# Reshaping a nanobody against a YwqK family antitoxin

A tyrosine on a strand of the target, a YwqK family toxin-antitoxin system antitoxin from Porphyromonas, lay against a proline and a phenylalanine of the starting nanobody. Charged and aromatic side chains filled out the surrounding site. All structures and effects on binding described here are a model's predictions, and none was measured.

Target (possibly a single domain): MCLISFGEDRPSPTGVYESRYPDGTLRERCAYKDYKWEGLFERWHPNGQLSERCFYRGGLLDGLSEWWLDNGQISIRRTYKRGKLDGLYEEWYDNGQLKFRVECRCGRPHGLFQEWYDTGELKSSVMCNNGEIEKQWRQ

Starting nanobody: QVQLQESGGGLVQAGGSLRLSCAASGSISEDSTMTWYRQAPGKQREWVATMGPFNYKSYASSVEGRFTLSRDNAKNTVYLQMNSLKPEDTAVYYCNLRPDRPRYWGQGTQVTVSS

This is the structural model for those sequences.
């Protein structure tokens, strides 16, 4: 068995749709308007912990998008406007320490970009201007 | 919907090298994050390495310095070069993509490192 298809879902004109794992546990819940994702999109790990929560408008990511590990720890958090990164973008190590944080605008780094080691110690901190790192730091 | 195919696994002696590929069936967006995970029998899937937006690369501490990510945009493929392999690296390796998530998991690619 190479690939297994779970939950055949088709976009519908408007509505909230769910799919489940074979054991009945909720796997995915998504909202549509006029055949496009609109509003909340959620997905869960097989153990029932939330794995993904994203907001859509008109089929595009718009607002907060978050991803979690199956132990409940946040892994990635991003802010989107009209499908492009715009606002804060953060990632964490699986030990819960912040890995990096970058301010974005119109899909590009714009503002502070910070990076840490998995010990919590700061590794680098730079300013980005319209997608370019103003200084490349040494590692 | 994007689909992912892992390949490049095999049997290798400790200290050896392998190069894994994660090929996407279509264009990968600029803001996509491609993540390698691995799972050994009877264990939870663990994070290995991430190729994120802006060419950001990060590695689990257990593989840092030994594993290297690279990408070939013409082939919509991310590679994981694994050097100095240890028996502890034995696992099925999977890749995942965000936010362009695949509908189906692939079978992964088996890596076996003999002592």

Numbering is sequential along each chain, without antibody conventions. Every mutation was in the nanobody, and each variant was compared with the parent, the best design up to that point.

## P102G

Pro102, in CDR3, only grazed target Arg43. Predicted binding dropped with glycine in its place. No reliable pose emerged, perhaps because the loop had lost proline's stiffness, and the parent was kept.

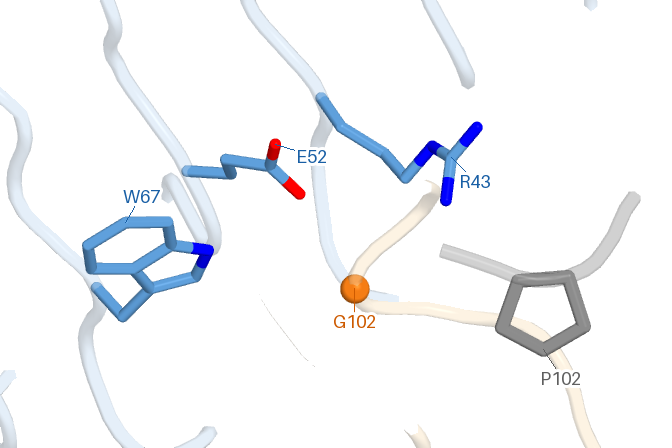
P102G laid onto the parent's pose near target Arg43, Glu52 and Trp67, with the old side chain gray, the new one orange and target residues blue. Dashes in these pictures mark polar contacts in a single prediction; the text follows the consensus of the predictions, so the two can differ.

## F54W, N55W and R101G

In CDR2, Phe54 lay against target Leu85, Tyr89, Cys104, Arg108 and Pro109, while Asn55 had no lasting partner. Arg101 in CDR3 formed a salt bridge with target Glu52, hydrogen-bonded to target Tyr56 and rested on target Phe41 and the like-charged Arg43.

Together, the mutations were predicted to improve binding, and the variant became the parent. In a shifted pose, Trp54 added target Val102 to its partners, and Trp55 reached target Pro109, Phe113, Cys128 and Ile133. Gly101 had no steady contact, and nanobody Arg103 took over the salt bridge. The larger rings plausibly buried more nonpolar surface, though no mutation was tested alone.

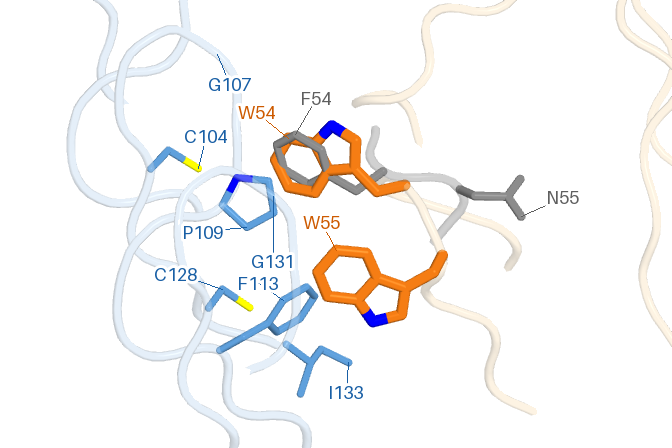
F54W and N55W beside target Cys104, Pro109, Phe113, Cys128 and Ile133.

## T33D, W54F and W55N

Thr33 in CDR1 brushed target Tyr89 and Glu91, and the tryptophans covered the patch around target Pro109. The expected effect on affinity was strongly detrimental, with no dependable pose, so the parent stood. Shrinking the rings or placing aspartate near target Glu91 could each have contributed.

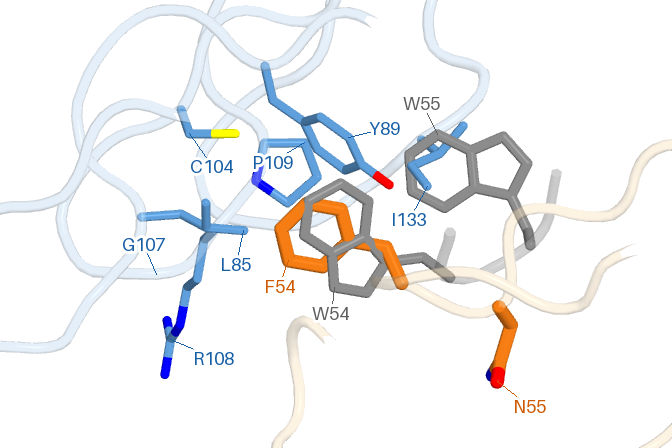
W54F and W55N near target Leu85, Tyr89, Pro109 and Ile133.

## T35S, P53G and P99Y

Thr35 had no regular partner, Pro53 rested on target Tyr89 and Phe100, and Pro99 met target Trp67 and Arg78. Predicted binding fell sharply, and the variant was discarded. It could not be placed with confidence, possibly because removing both prolines loosened CDR2 and CDR3.

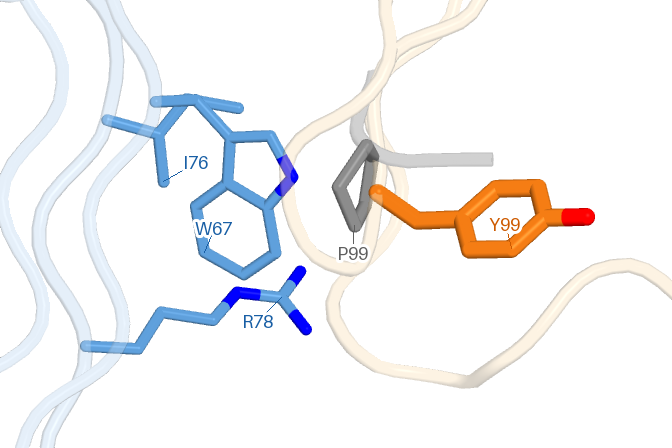
P99Y laid onto the parent's pose beside target Trp67, Ile76 and Arg78.

## R98L

Arg98 in CDR3 hydrogen-bonded to target Ser75 and leaned on Ile76. Leucine here would probably compromise binding, and the parent was retained. Leu98 found target Trp67, but the pose moved and nanobody Asp31 and Thr50 lost hydrogen bonds to target Arg78 and Lys99. Those losses may have outweighed the new packing.

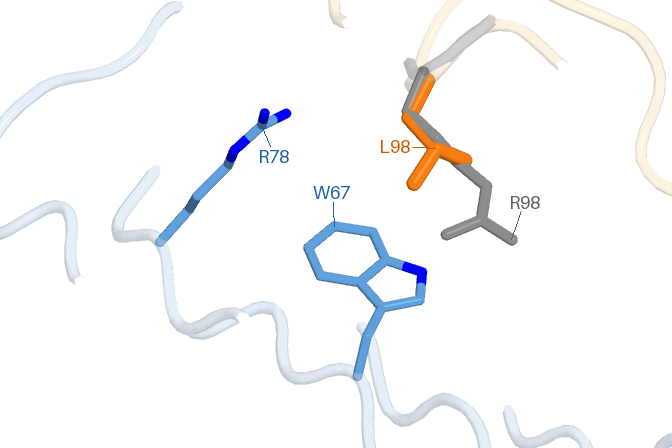
R98L near target Trp67 and Arg78, with the parent laid onto the new pose.

## P53Y

Pro53 sat against target Tyr89 and Phe100. The modelled effect of tyrosine on affinity was detrimental, and it was not adopted. Tyr53 hydrogen-bonded to target Arg78 and touched Leu85 and Tyr89, while nanobody Asp31 and Tyr56 lost packing. The bulky ring may have disturbed its neighbours.

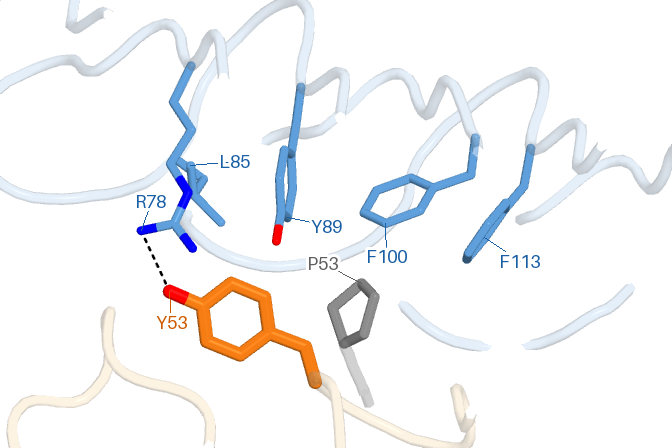
P53Y among target Arg78, Leu85, Tyr89 and Phe100.

## T33L, W54I and Y56N

Thr33 lay at the edge of target Tyr89 and Glu91, Trp54 covered the Leu85 and Pro109 patch, and nanobody Tyr56 met target Lys99, Phe100, Phe113 and Glu115. Computed binding dropped steeply, leaving no credible pose and the parent in place. Losing both aromatic rings was a likely, though unseparated, cause.

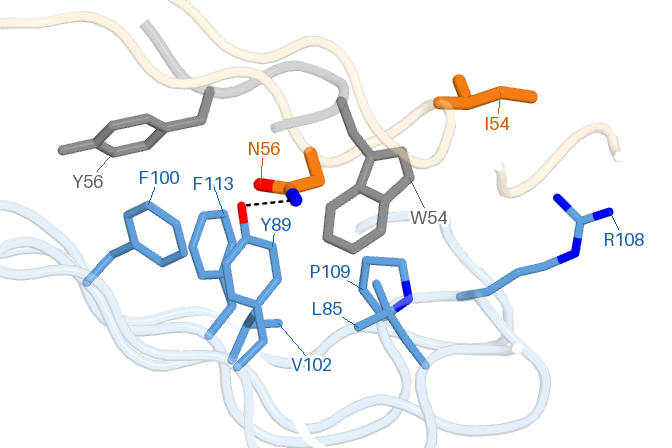
W54I and Y56N near target Tyr89, Phe100, Pro109 and Phe113.

## R103D

Arg103 in CDR3 paired with target Glu52 but also stood close to target Arg43. Aspartate was predicted to improve binding and was carried forward. Asp103 only skimmed target Arg43 and His45, which suggests that relieving repulsion between the arginines was worth more than the salt bridge.

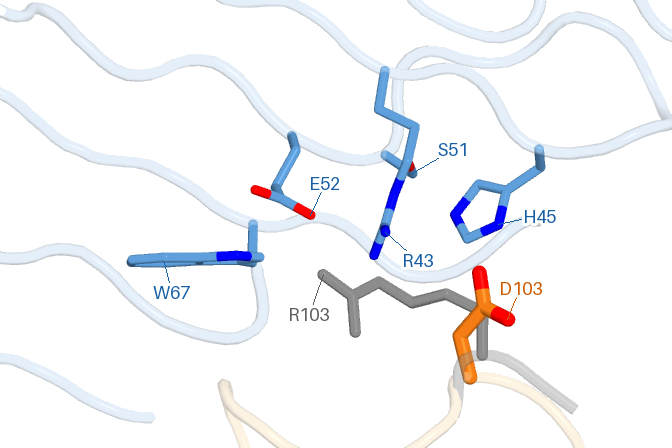
R103D beside target Arg43, His45 and Glu52.

## W54F, W55N and P99E

The tryptophans spanned the target from Leu85 to Ile133, and Pro99 lay on target Trp67 and Arg78. The expected effect on affinity was severely detrimental, and without a trustworthy pose the variant was set aside. Reverting both tryptophans had now failed with different companions, pointing to their value without isolating it.

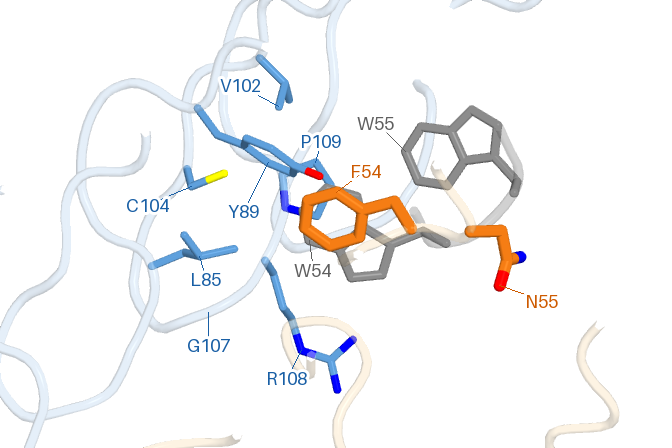
W54F and W55N near target Leu85, Tyr89, Cys104 and Pro109.

## S58T

Ser58 in CDR2 scarcely reached target Lys123. With threonine, predicted binding declined, so serine stayed. Thr58 pressed against target Lys99, but nanobody Pro53 and Tyr56 lost contact with target Phe100 and Phe113. The added methyl group may have nudged CDR2 off these rings.

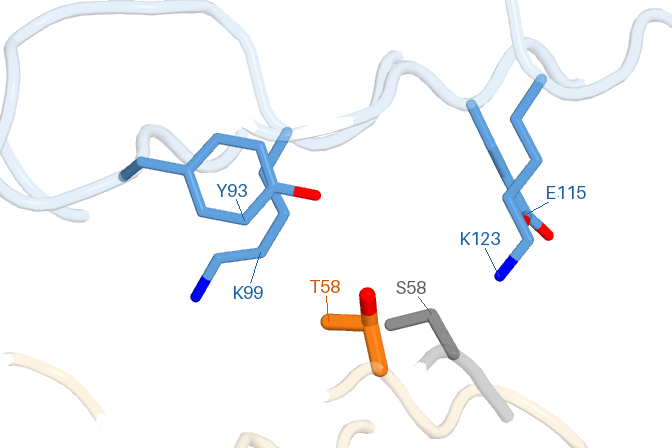
S58T near target Tyr93, Lys99 and Lys123.

## R98E

In this parent, Arg98 lay on target Ile76 and formed a salt bridge with target Asp94. Glutamate would probably compromise binding badly, and it was rejected. Glu98 still touched Ile76, but the bridge disappeared, as did another between nanobody Asp31 and target Arg78. A negative charge near Asp94 was presumably unfavorable.

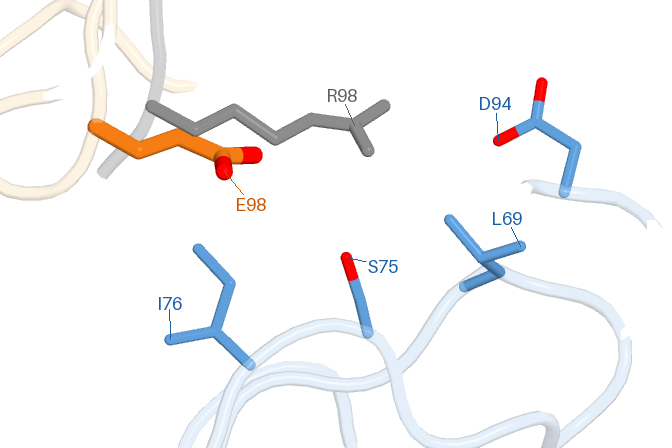
R98E beside target Ser75, Ile76 and Asp94.

## G52S, R98L and P99R

Gly52 had no steady partner, Arg98 met target Ile76 and Asp94, and Pro99 touched target Trp67 and Arg78. The combined effect on predicted affinity was beneficial, making this the new parent.

The pose shifted. Ser52 hydrogen-bonded to target Glu91, Leu98 settled on target Trp67 and Ile76, and Arg99 held no lasting contact. Because R98L alone had lowered predicted binding in an earlier parent, its value seemed to depend on context, perhaps including the new serine bond.

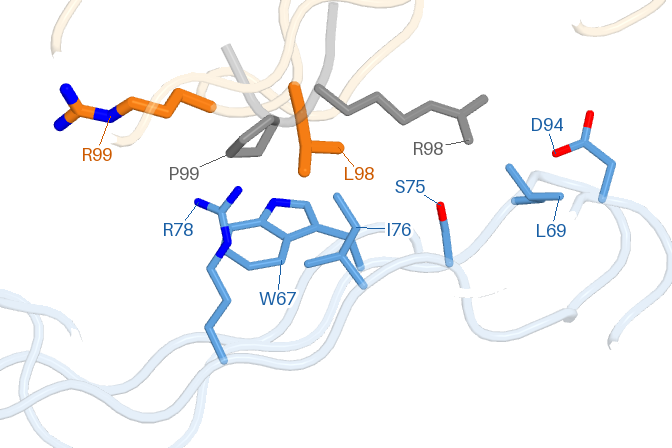
R98L and P99R near target Trp67, Ile76, Arg78 and Asp94.

## P102G in the remodelled CDR3

Pro102 still made only glancing contact with target Arg43. This time predicted binding rose, and the glycine was kept. Gly102 itself touched little, but the backbone of neighbouring Gly101 gained a hydrogen bond to target Glu52. Flexibility that seemed costly in the original loop may have let this one approach more closely.

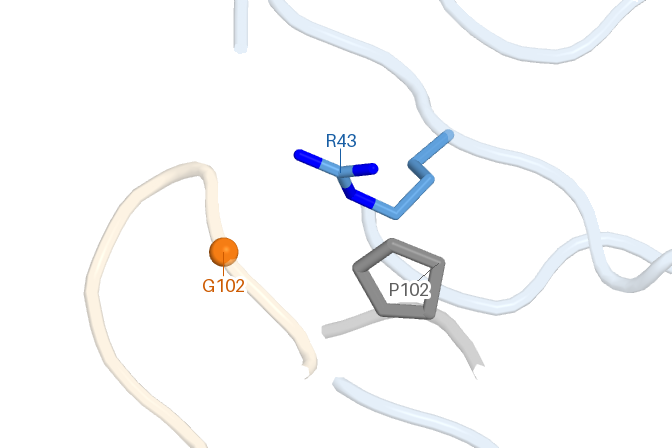
P102G near target Arg43, with the parent laid onto the new pose.

## D100P

Asp100 in CDR3 rested on target Leu61. Proline was expected to improve binding, and the variant became the parent. Pro100 met both Leu61 and target Trp67, although nanobody Thr33 lost a hydrogen bond to target Arg78. A nonpolar ring probably suited this patch better than a carboxylate.

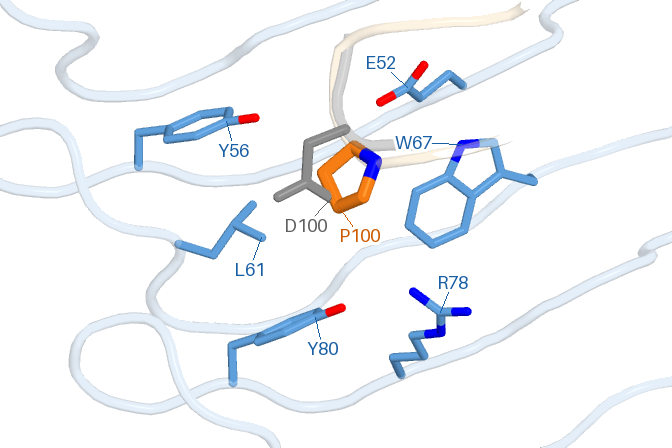
D100P beside target Leu61 and Trp67.

## D31G, K57R and G101D

Asp31 hydrogen-bonded to target Arg78 and Tyr80, Lys57 to the backbone of target Trp137, and the Gly101 backbone to target Arg43 and Glu52. The computed effect on affinity was strongly detrimental, and the parent remained. No convincing pose was found. Removing the Asp31 side chain or bringing an acid close to target Glu52 might have been responsible.

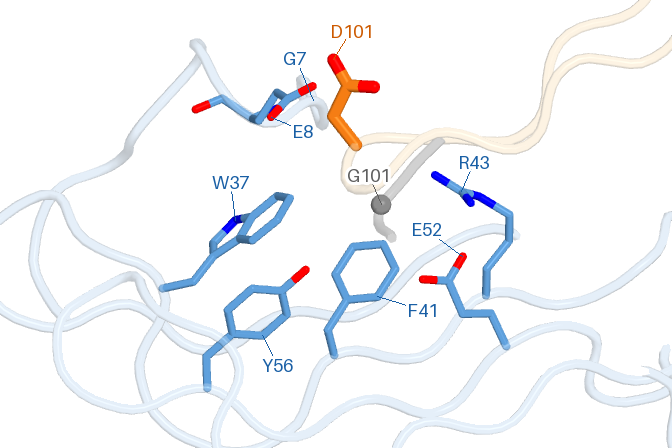
G101D laid onto the parent's pose near target Phe41, Arg43 and Glu52.

## Y56E

Nanobody Tyr56 nestled against target Phe100, Phe113 and Trp137 and hydrogen-bonded to Glu115. Predicted binding dropped sharply with glutamate, which was not retained. Glu56 made no steady contact, and nanobody Trp54 and Trp55 lost their packing on target Glu134, Trp137 and Arg138. The acid probably could not replace the ring and was repelled by Glu115.

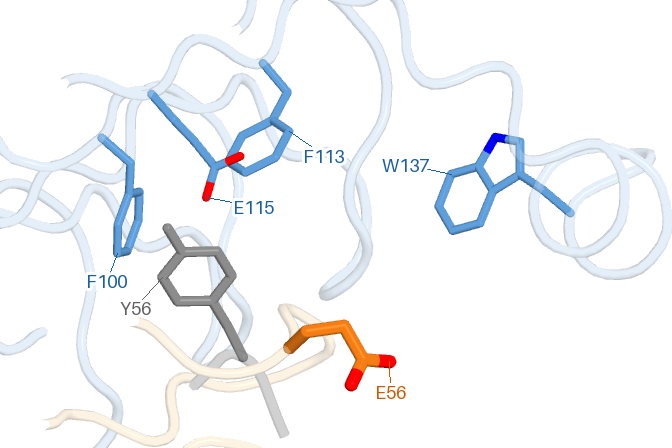
Y56E among target Phe100, Phe113, Glu115 and Trp137.

## What the target favors

The best design was the D100P variant, which also carried G52S, F54W, N55W, R98L, P99R, R101G, P102G and R103D. Its interface was modelled with confidence, and its predicted binding was far better than that of the starting nanobody.

Final nanobody: QVQLQESGGGLVQAGGSLRLSCAASGSISEDSTMTWYRQAPGKQREWVATMSPWWYKSYASSVEGRFTLSRDNAKNTVYLQMNSLKPEDTAVYYCNLLRPGGDYWGQGTQVTVSS

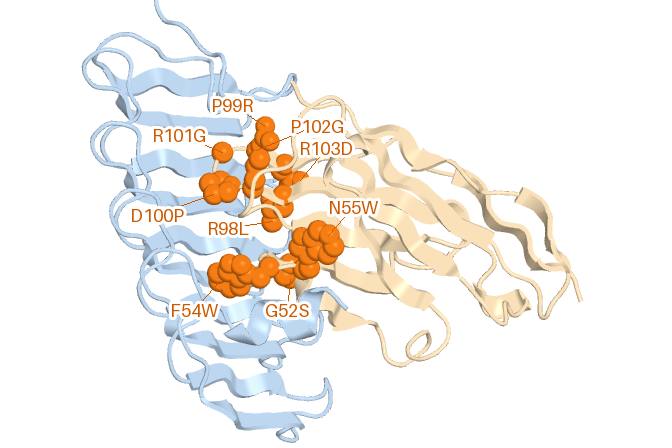
The final complex, with the target pale blue, the nanobody pale orange and side chains that differ from the start as orange spheres.

The predictions favored an aromatic CDR2: Trp54 over target Leu85, Tyr89 and Pro109, Trp55 beside it, and Tyr56 against target Phe100, Phe113 and Trp137. Tyr56 had the clearest individual support. Around these rings they favored compact residues, with Pro53 on target Tyr89 and serines at 52 and 58 bonding to target Glu91 and Lys99. Nanobody Asp31 and Lys57 supplied further hydrogen bonds, and framework Trp47 rested on target Tyr93 and Lys99.

In CDR3, the predictions favored nonpolar Leu98 and Pro100 on target Trp67, and glycines at 101 and 102 that let the backbone reach target Arg43 and Glu52, although Leu98 and Gly102 were favored only alongside other changes. They disfavored acids at nanobody positions 56 and 98, extra bulk at 53 and 58, and arginine at 103 beside target Arg43.